# Nanobody variants against thioredoxin

The target is thioredoxin from Bacillota.

Target sequence: MAITNVTDQNFAKETAEGLVLADFWAPWCGPCKMIAPVLEEIDGEMEDKVQIVKLDVDENQETAGKYGVMSIPTLLLFKDGNVVDQVIGFQPKEALVDLINKHA

Starting nanobody, numbered sequentially: DVQLVESGGGLVQPGGSLRLSCAASGFTFSENIMGWFRQAPGKEREFIGAIKVKRGFAFYAISEKGRFTISRDNSKNTLYLQMNSLRPEDTAVYYCAKAATTDKFDEDDFAYWGQGTLVTVSS

The two are predicted to dock like this:
Amino acid sequence: MAITNVTDQNFAKETAEGLVLADFWAPWCGPCKMIAPVLEEIDGEMEDKVQIVKLDVDENQETAGKYGVMSIPTLLLFKDGNVVDQVIGFQPKEALVDLINKHA
Amino acid sequence: DVQLVESGGGLVQPGGSLRLSCAASGFTFSENIMGWFRQAPGKEREFIGAIKVKRGFAFYAISEKGRFTISRDNSKNTLYLQMNSLRPEDTAVYYCAKAATTDKFDEDDFAYWGQGTLVTVSS
């Protein structure tokens, strides 16, 4: 399944079940652009293990506040609707794969 | 008419903390991207991080290891850099800067600069 753009309106639904990695990003954020191709690789390799969603914090003003996200990129890992882990800032592919496998 | 004035620099011991301020005027502060840079003696200018001022989302240079936090107070038109666990290699002139545009980021697109504030980390 493909990386899905989510909004304030559907974020809770889209993170409610299974293992979901949520990328909080913005178009003006340089390191966010650098993590994007890493997420595409993970999506292609781990599609059966994790769903990746992306939330643009510029266009969606409520969800970042709900989860206390103040720096970007921030990646929150949800398992069945609960945050079980996080990554703040750019991280290489191996770190993200390890985080996903830790909770799979 | 853009003016950026840094303050809060000084001498600090290794392991210490400082908070730098950047007073901004001559533009609509909340609608901008602002950043912090530093330049150590004999080195090139180094990007630390930037903030989209309106809602306060910050991002940092990939090399940044989490010791520095950028924030702002929109009611005071002031940008902040909180520096913790300071080391001698953090000795530099610290500059705040305003991006030329408001809708995308490029480290080379910062067009307005303060005069800098010196931070010296030594025992």

All structures and binding effects described here are computed predictions, not experimental measurements.

## K52→N

Predicted affinity rises with K52→N in the binder's CDR2. Asparagine still lies against target W28 but gives up lysine's salt bridge to target D58. Binder R55 may compensate: it gains contact with target W28 and trades a hydrogen bond to the target's V57 backbone for one to Q61. The replacement is kept.

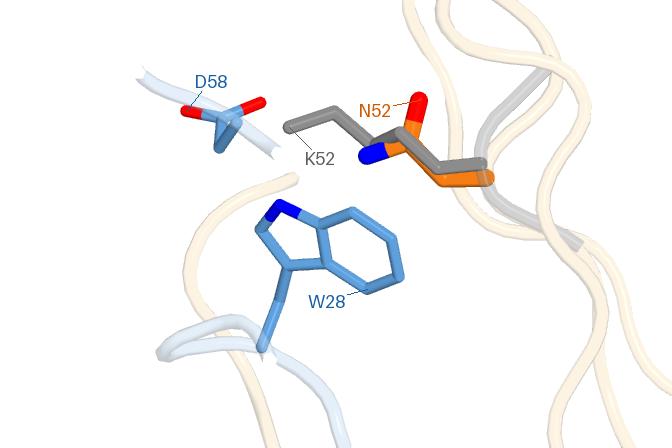
K52→N, with the old side chain in gray, the new one in orange, and target W28 and D58 in blue. In every panel, a dashed line is a polar contact in that particular model; a bond that most other predictions lack is treated as absent in the text.

## R55→N

With R55→N in CDR2, predicted affinity falls sharply. Arginine rests on target W28, forms a salt bridge with target D58, and hydrogen-bonds to the target's D58 backbone and Q61. The variant has no reliable modelled position, so what asparagine does instead is unclear.

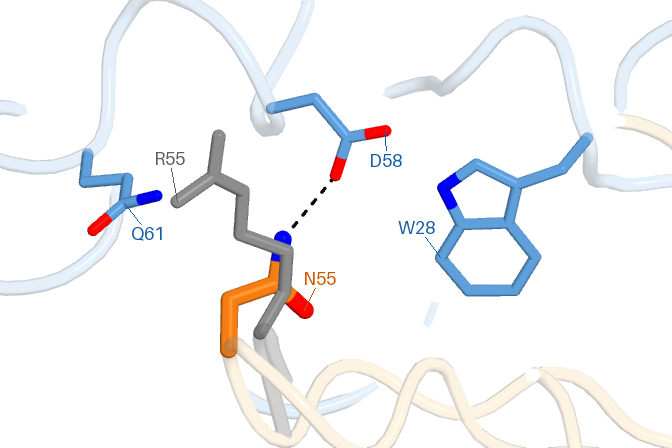
R55→N beside target W28, D58 and Q61.

## G56→S

G56→S, also in CDR2, brings a large fall in predicted affinity. Glycine only grazes target M70, yet with serine the binder cannot be placed with confidence. The loop may need a backbone shape that glycine adopts more easily.

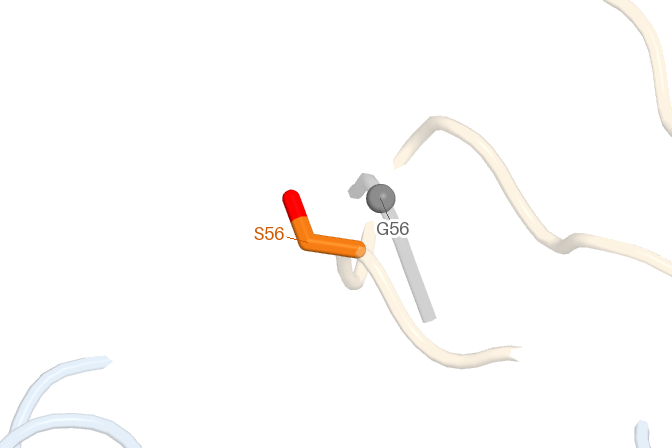
G56→S, with the variant overlaid on the earlier design's pose.

## F57→S

Predicted affinity falls steeply when CDR2 carries F57→S. Phenylalanine covers a hydrophobic patch of target W28, V57, A64, V69, M70 and I72. Small, polar serine probably cannot fill that space, and no dependable binding arrangement emerges.

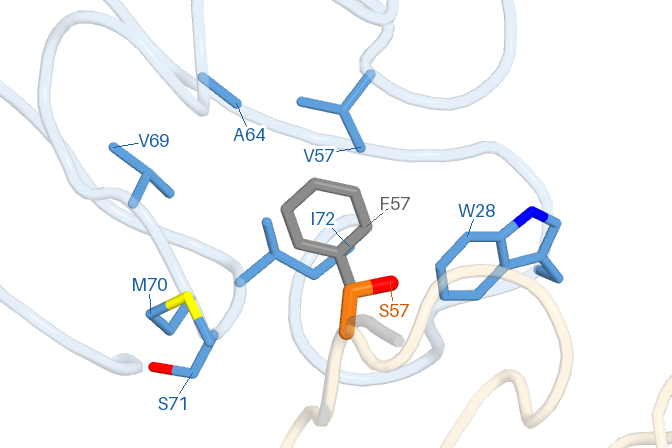
F57→S overlaid on the earlier pose, with target residues including W28, V57, M70 and I72.

## N52→R

The CDR2 replacement N52→R lowers predicted affinity. Arginine touches target W28 as asparagine does, but binder R55 loses its own contact there and its salt bridge to target D58. The neighboring arginines may crowd or repel each other.

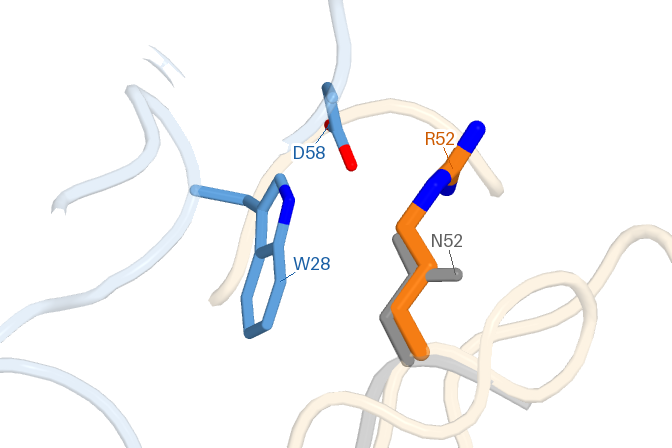
N52→R near target W28 and D58.

## F57→W

F57→W sends predicted affinity far down. Tryptophan is aromatic too, but the fit against the target's patch around V57, M70 and I72 gives way to an uncertain placement. Its larger ring system may be too bulky here.

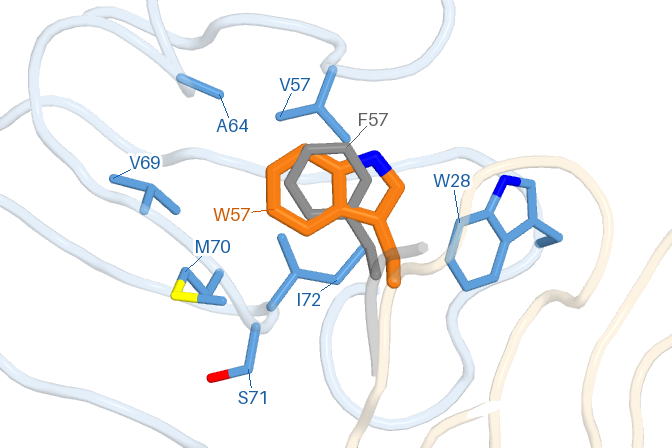
F57→W among target residues including V57, A64, M70 and I72.

## I33→V

In CDR1, I33→V makes predicted affinity fall. Isoleucine just brushes target W28, whereas the shorter valine has no lasting target contact. Binder R55 also leaves target W28, and binder F57 leaves target V69, suggesting that isoleucine helps position CDR2.

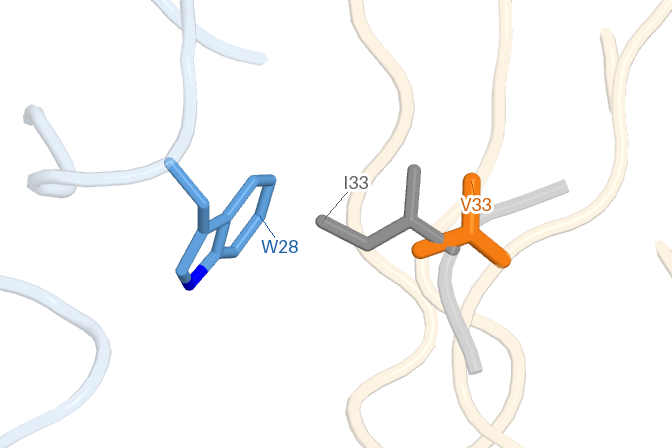
I33→V next to target W28.

## F57→E

Predicted affinity falls with F57→E. The binder docks differently, with glutamate against target M34 and F90 instead of the patch that phenylalanine covers. The cost of burying a charge in that hydrophobic patch could explain the move.

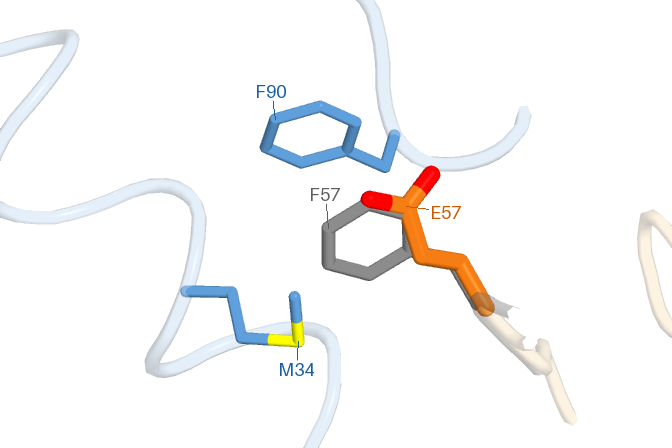
F57→E near target M34 and F90, with the old binder overlaid on the new pose.

## R55→K + K104→Y

Combining R55→K in CDR2 with K104→Y in CDR3 leaves predicted affinity about unchanged. Binder K55 touches target D58 without arginine's salt bridge or hydrogen bonds. Binder Y104 lies against target W28 and G30, where lysine only skims W28, and binder F105 gains a backbone hydrogen bond to target W28. Among other shifts, binder I62 leaves target M34 and F90. Gains and losses may cancel, and neither replacement is kept.

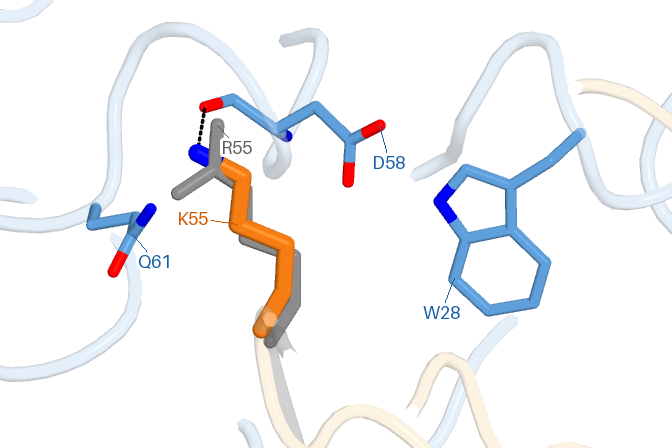
R55→K with target W28, D58 and Q61.

## F105→V

F105→V in CDR3 raises predicted affinity. Phenylalanine simply leans on target W28, while valine's backbone hydrogen-bonds to the backbone of target W28 and G30. The smaller side chain probably lets the main chains approach, outweighing the loss of binder R55's salt bridge and of binder R55 and F57 contacts with target W28. This becomes the best design so far.

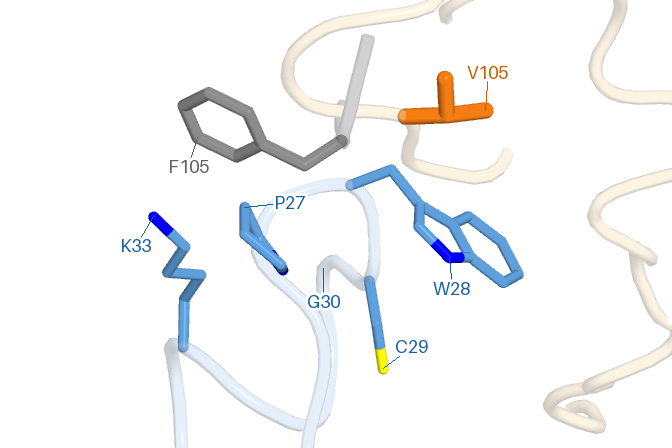
F105→V beside target P27, W28, C29, G30 and K33.

## V105→Q

A large fall in predicted affinity follows V105→Q. Valine's backbone pairing with target W28 and G30 gives way to a complex with no trustworthy geometry. Flexible, polar glutamine may hold the loop in shape less well than compact, branched valine.

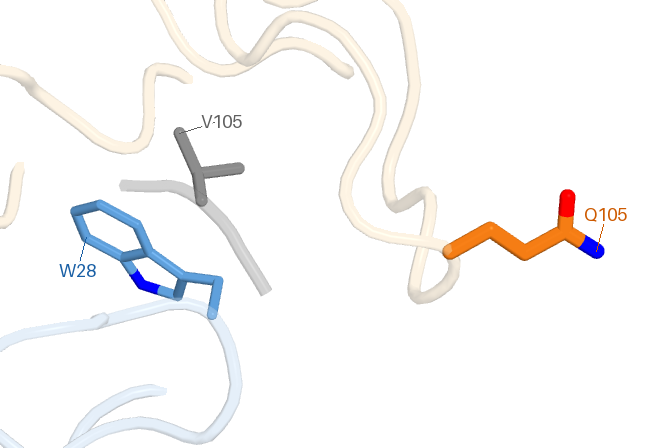
V105→Q overlaid on the earlier pose, near target W28.

## R55→K + F59→Y

Predicted affinity falls for the CDR2 pair R55→K + F59→Y. Lysine keeps the hydrogen bond to the target's D58 backbone, and tyrosine adds target G30 and I72 to phenylalanine's contacts with W28, C29 and P31. Binder D106 gains a salt bridge to target K33, but binder V105 loses its backbone pairing. That loss may dominate, though it cannot be assigned to either replacement.

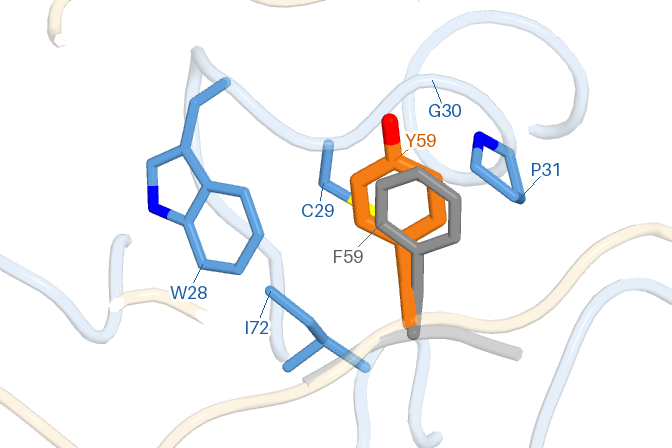
F59→Y against target W28, C29, G30, P31 and I72.

## R55→T + K104→D

Together, R55→T + K104→D raise predicted affinity. Threonine stays against target D58 and Q61 and hydrogen-bonds to D58, where arginine bonds to its backbone. Aspartate keeps lysine's contact with target K33 and adds backbone hydrogen bonds to target P27 and W28, while binder D103 gains a salt bridge to target K33. An acidic loop plausibly suits that positive charge, although the replacements' separate contributions are unknown. Both carry forward.

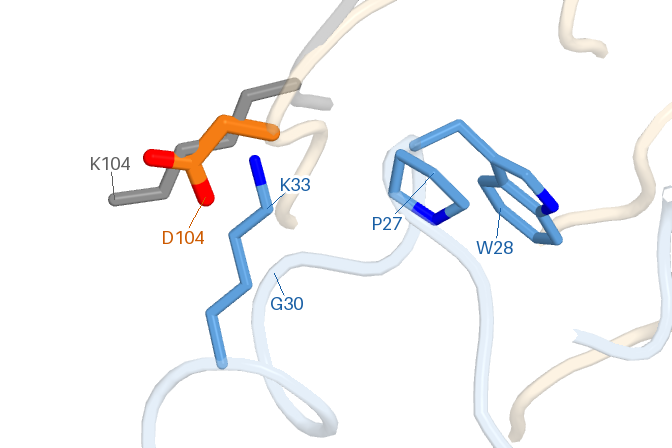
K104→D with target P27, W28, G30 and K33.

## N52→V

Predicted affinity drops a long way with N52→V. Asparagine touches target W28 and hydrogen-bonds to target D58, while the valine variant finds no convincing placement. A branched, nonpolar side chain is probably a poor neighbor for that acidic group.

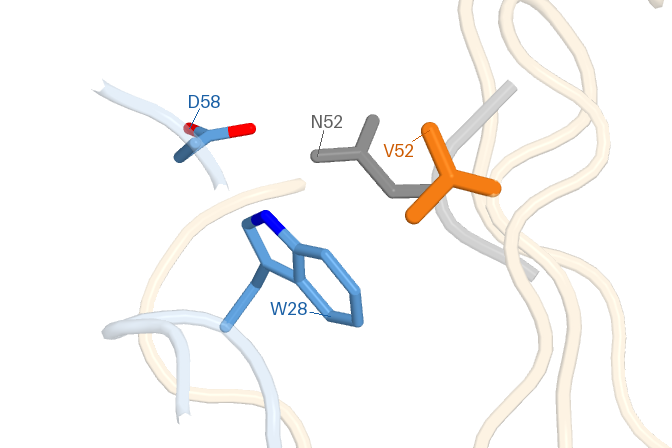
N52→V near target W28 and D58.

## F57→I

With F57→I, predicted affinity falls. Isoleucine keeps target V57 and M70 but exchanges target Q61 and A64 for S71 and I72. Binder T55 loses target D58, and binder D103 loses its salt bridge. Although binder F59 and I62 gain contacts, the altered shape seems to unsettle the polar pairings.

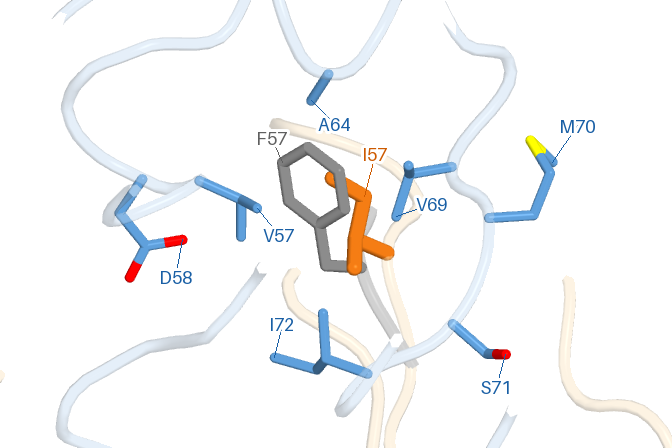
F57→I among target residues including V57, M70, S71 and I72.

## N52→Y + F57→L

N52→Y + F57→L lowers predicted affinity. Tyrosine lies against target W28 and D58 without asparagine's hydrogen bond. Leucine keeps target V57 and M70 and adds V69, but misses Q61 and A64. Binder T55 also parts from target D58. Either replacement could be responsible.

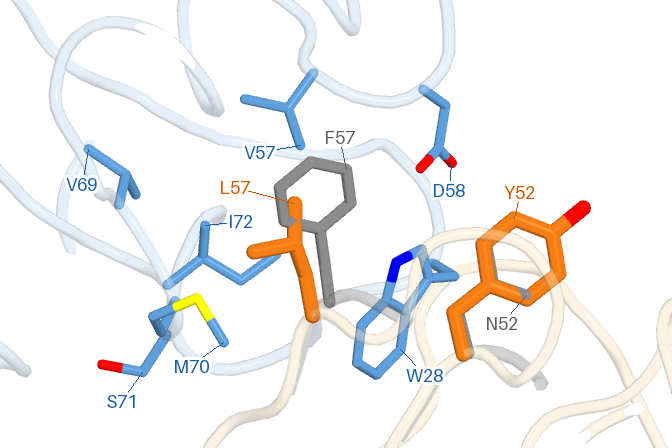
N52→Y + F57→L with target residues including W28, V57, D58 and M70.

## F57→L + D104→K

Predicted affinity falls heavily with F57→L + D104→K. Leucine again misses target Q61 and A64, and lysine makes no stable target contact, giving up aspartate's backbone bonds to target P27 and W28. Binder T55 loses target D58, and binder D103 loses its salt bridge. Repulsion from target K33 may contribute, but the lysine is not tested alone.

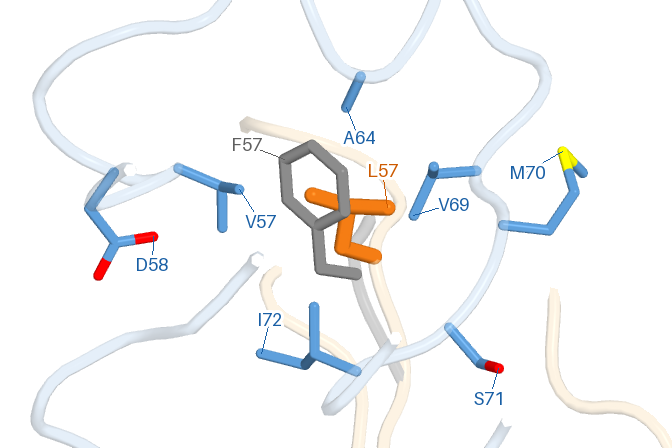
F57→L near target residues including V57, A64, V69 and M70.

## I33→M

I33→M in CDR1 causes a steep fall in predicted affinity. Both side chains contact target W28, but with methionine, binder T55 separates from target D58 and binder D103 loses its salt bridge to target K33. Binder F57, F59 and I62 gain hydrophobic contacts, so the contacts do not readily explain the size of the fall.

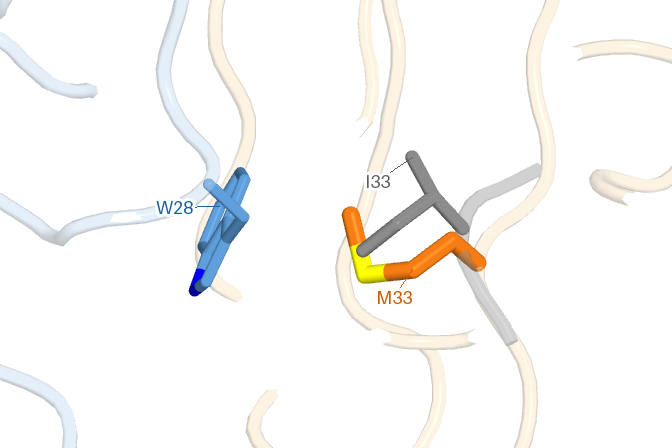
I33→M beside target W28.

## N52→K

Predicted affinity rises with N52→K, which is kept. Lysine stays against target W28 and replaces asparagine's hydrogen bond to target D58 with a salt bridge, although binder D104 loses its backbone bond to target P27 and binder T55 packs less against target D58. This reverses the earlier preference for asparagine. With threonine now at binder position 55, lysine may no longer compete with an arginine for target D58, though CDR3 has also changed.

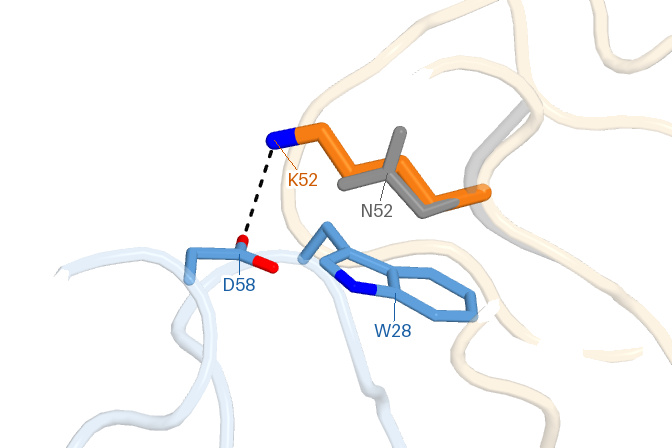
N52→K with target W28 and D58.

## R55→T + K104→D + F105→V

The best design overall differs from the start by these replacements and has a much higher predicted affinity, with a confidently modelled interface.

Final sequence: DVQLVESGGGLVQPGGSLRLSCAASGFTFSENIMGWFRQAPGKEREFIGAIKVKTGFAFYAISEKGRFTISRDNSKNTLYLQMNSLRPEDTAVYYCAKAATTDDVDEDDFAYWGQGTLVTVSS

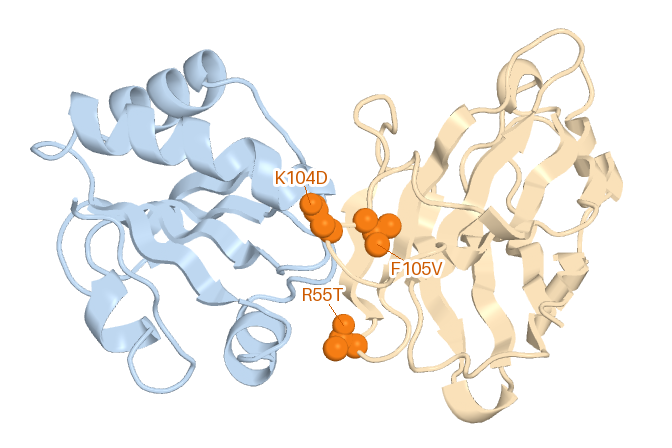
The final complex, with the target in pale blue, the binder in pale orange, and the side chains of R55→T + K104→D + F105→V as orange spheres.

## What this target wants from a binder

The predictions favor a hydrophobic center in CDR2. Binder F57 covers the target's patch around V57, A64, V69, M70 and I72, and binder A58 pairs its backbone with target M70 and I72. Binder F59 meets target W28, C29 and P31, binder I33 rests on target W28, and framework I62 touches target F90.

Around that center, they favor polar partners for target D58: lysine at binder position 52 when threonine occupies 55, but asparagine at 52 in the starting background. In CDR3, they favor compact V105 and acidic D104, the latter introduced only alongside T55, with backbone hydrogen bonds to the target's W28–G30 segment.

On the binder, the predictions argue against replacing I33 or G56, against small, charged, aliphatic or larger residues at 57, and against valine or arginine at 52, asparagine at 55 and glutamine at 105. Extra side-chain contact tends not to help when it costs the backbone pairing or the polar links to target D58 and K33.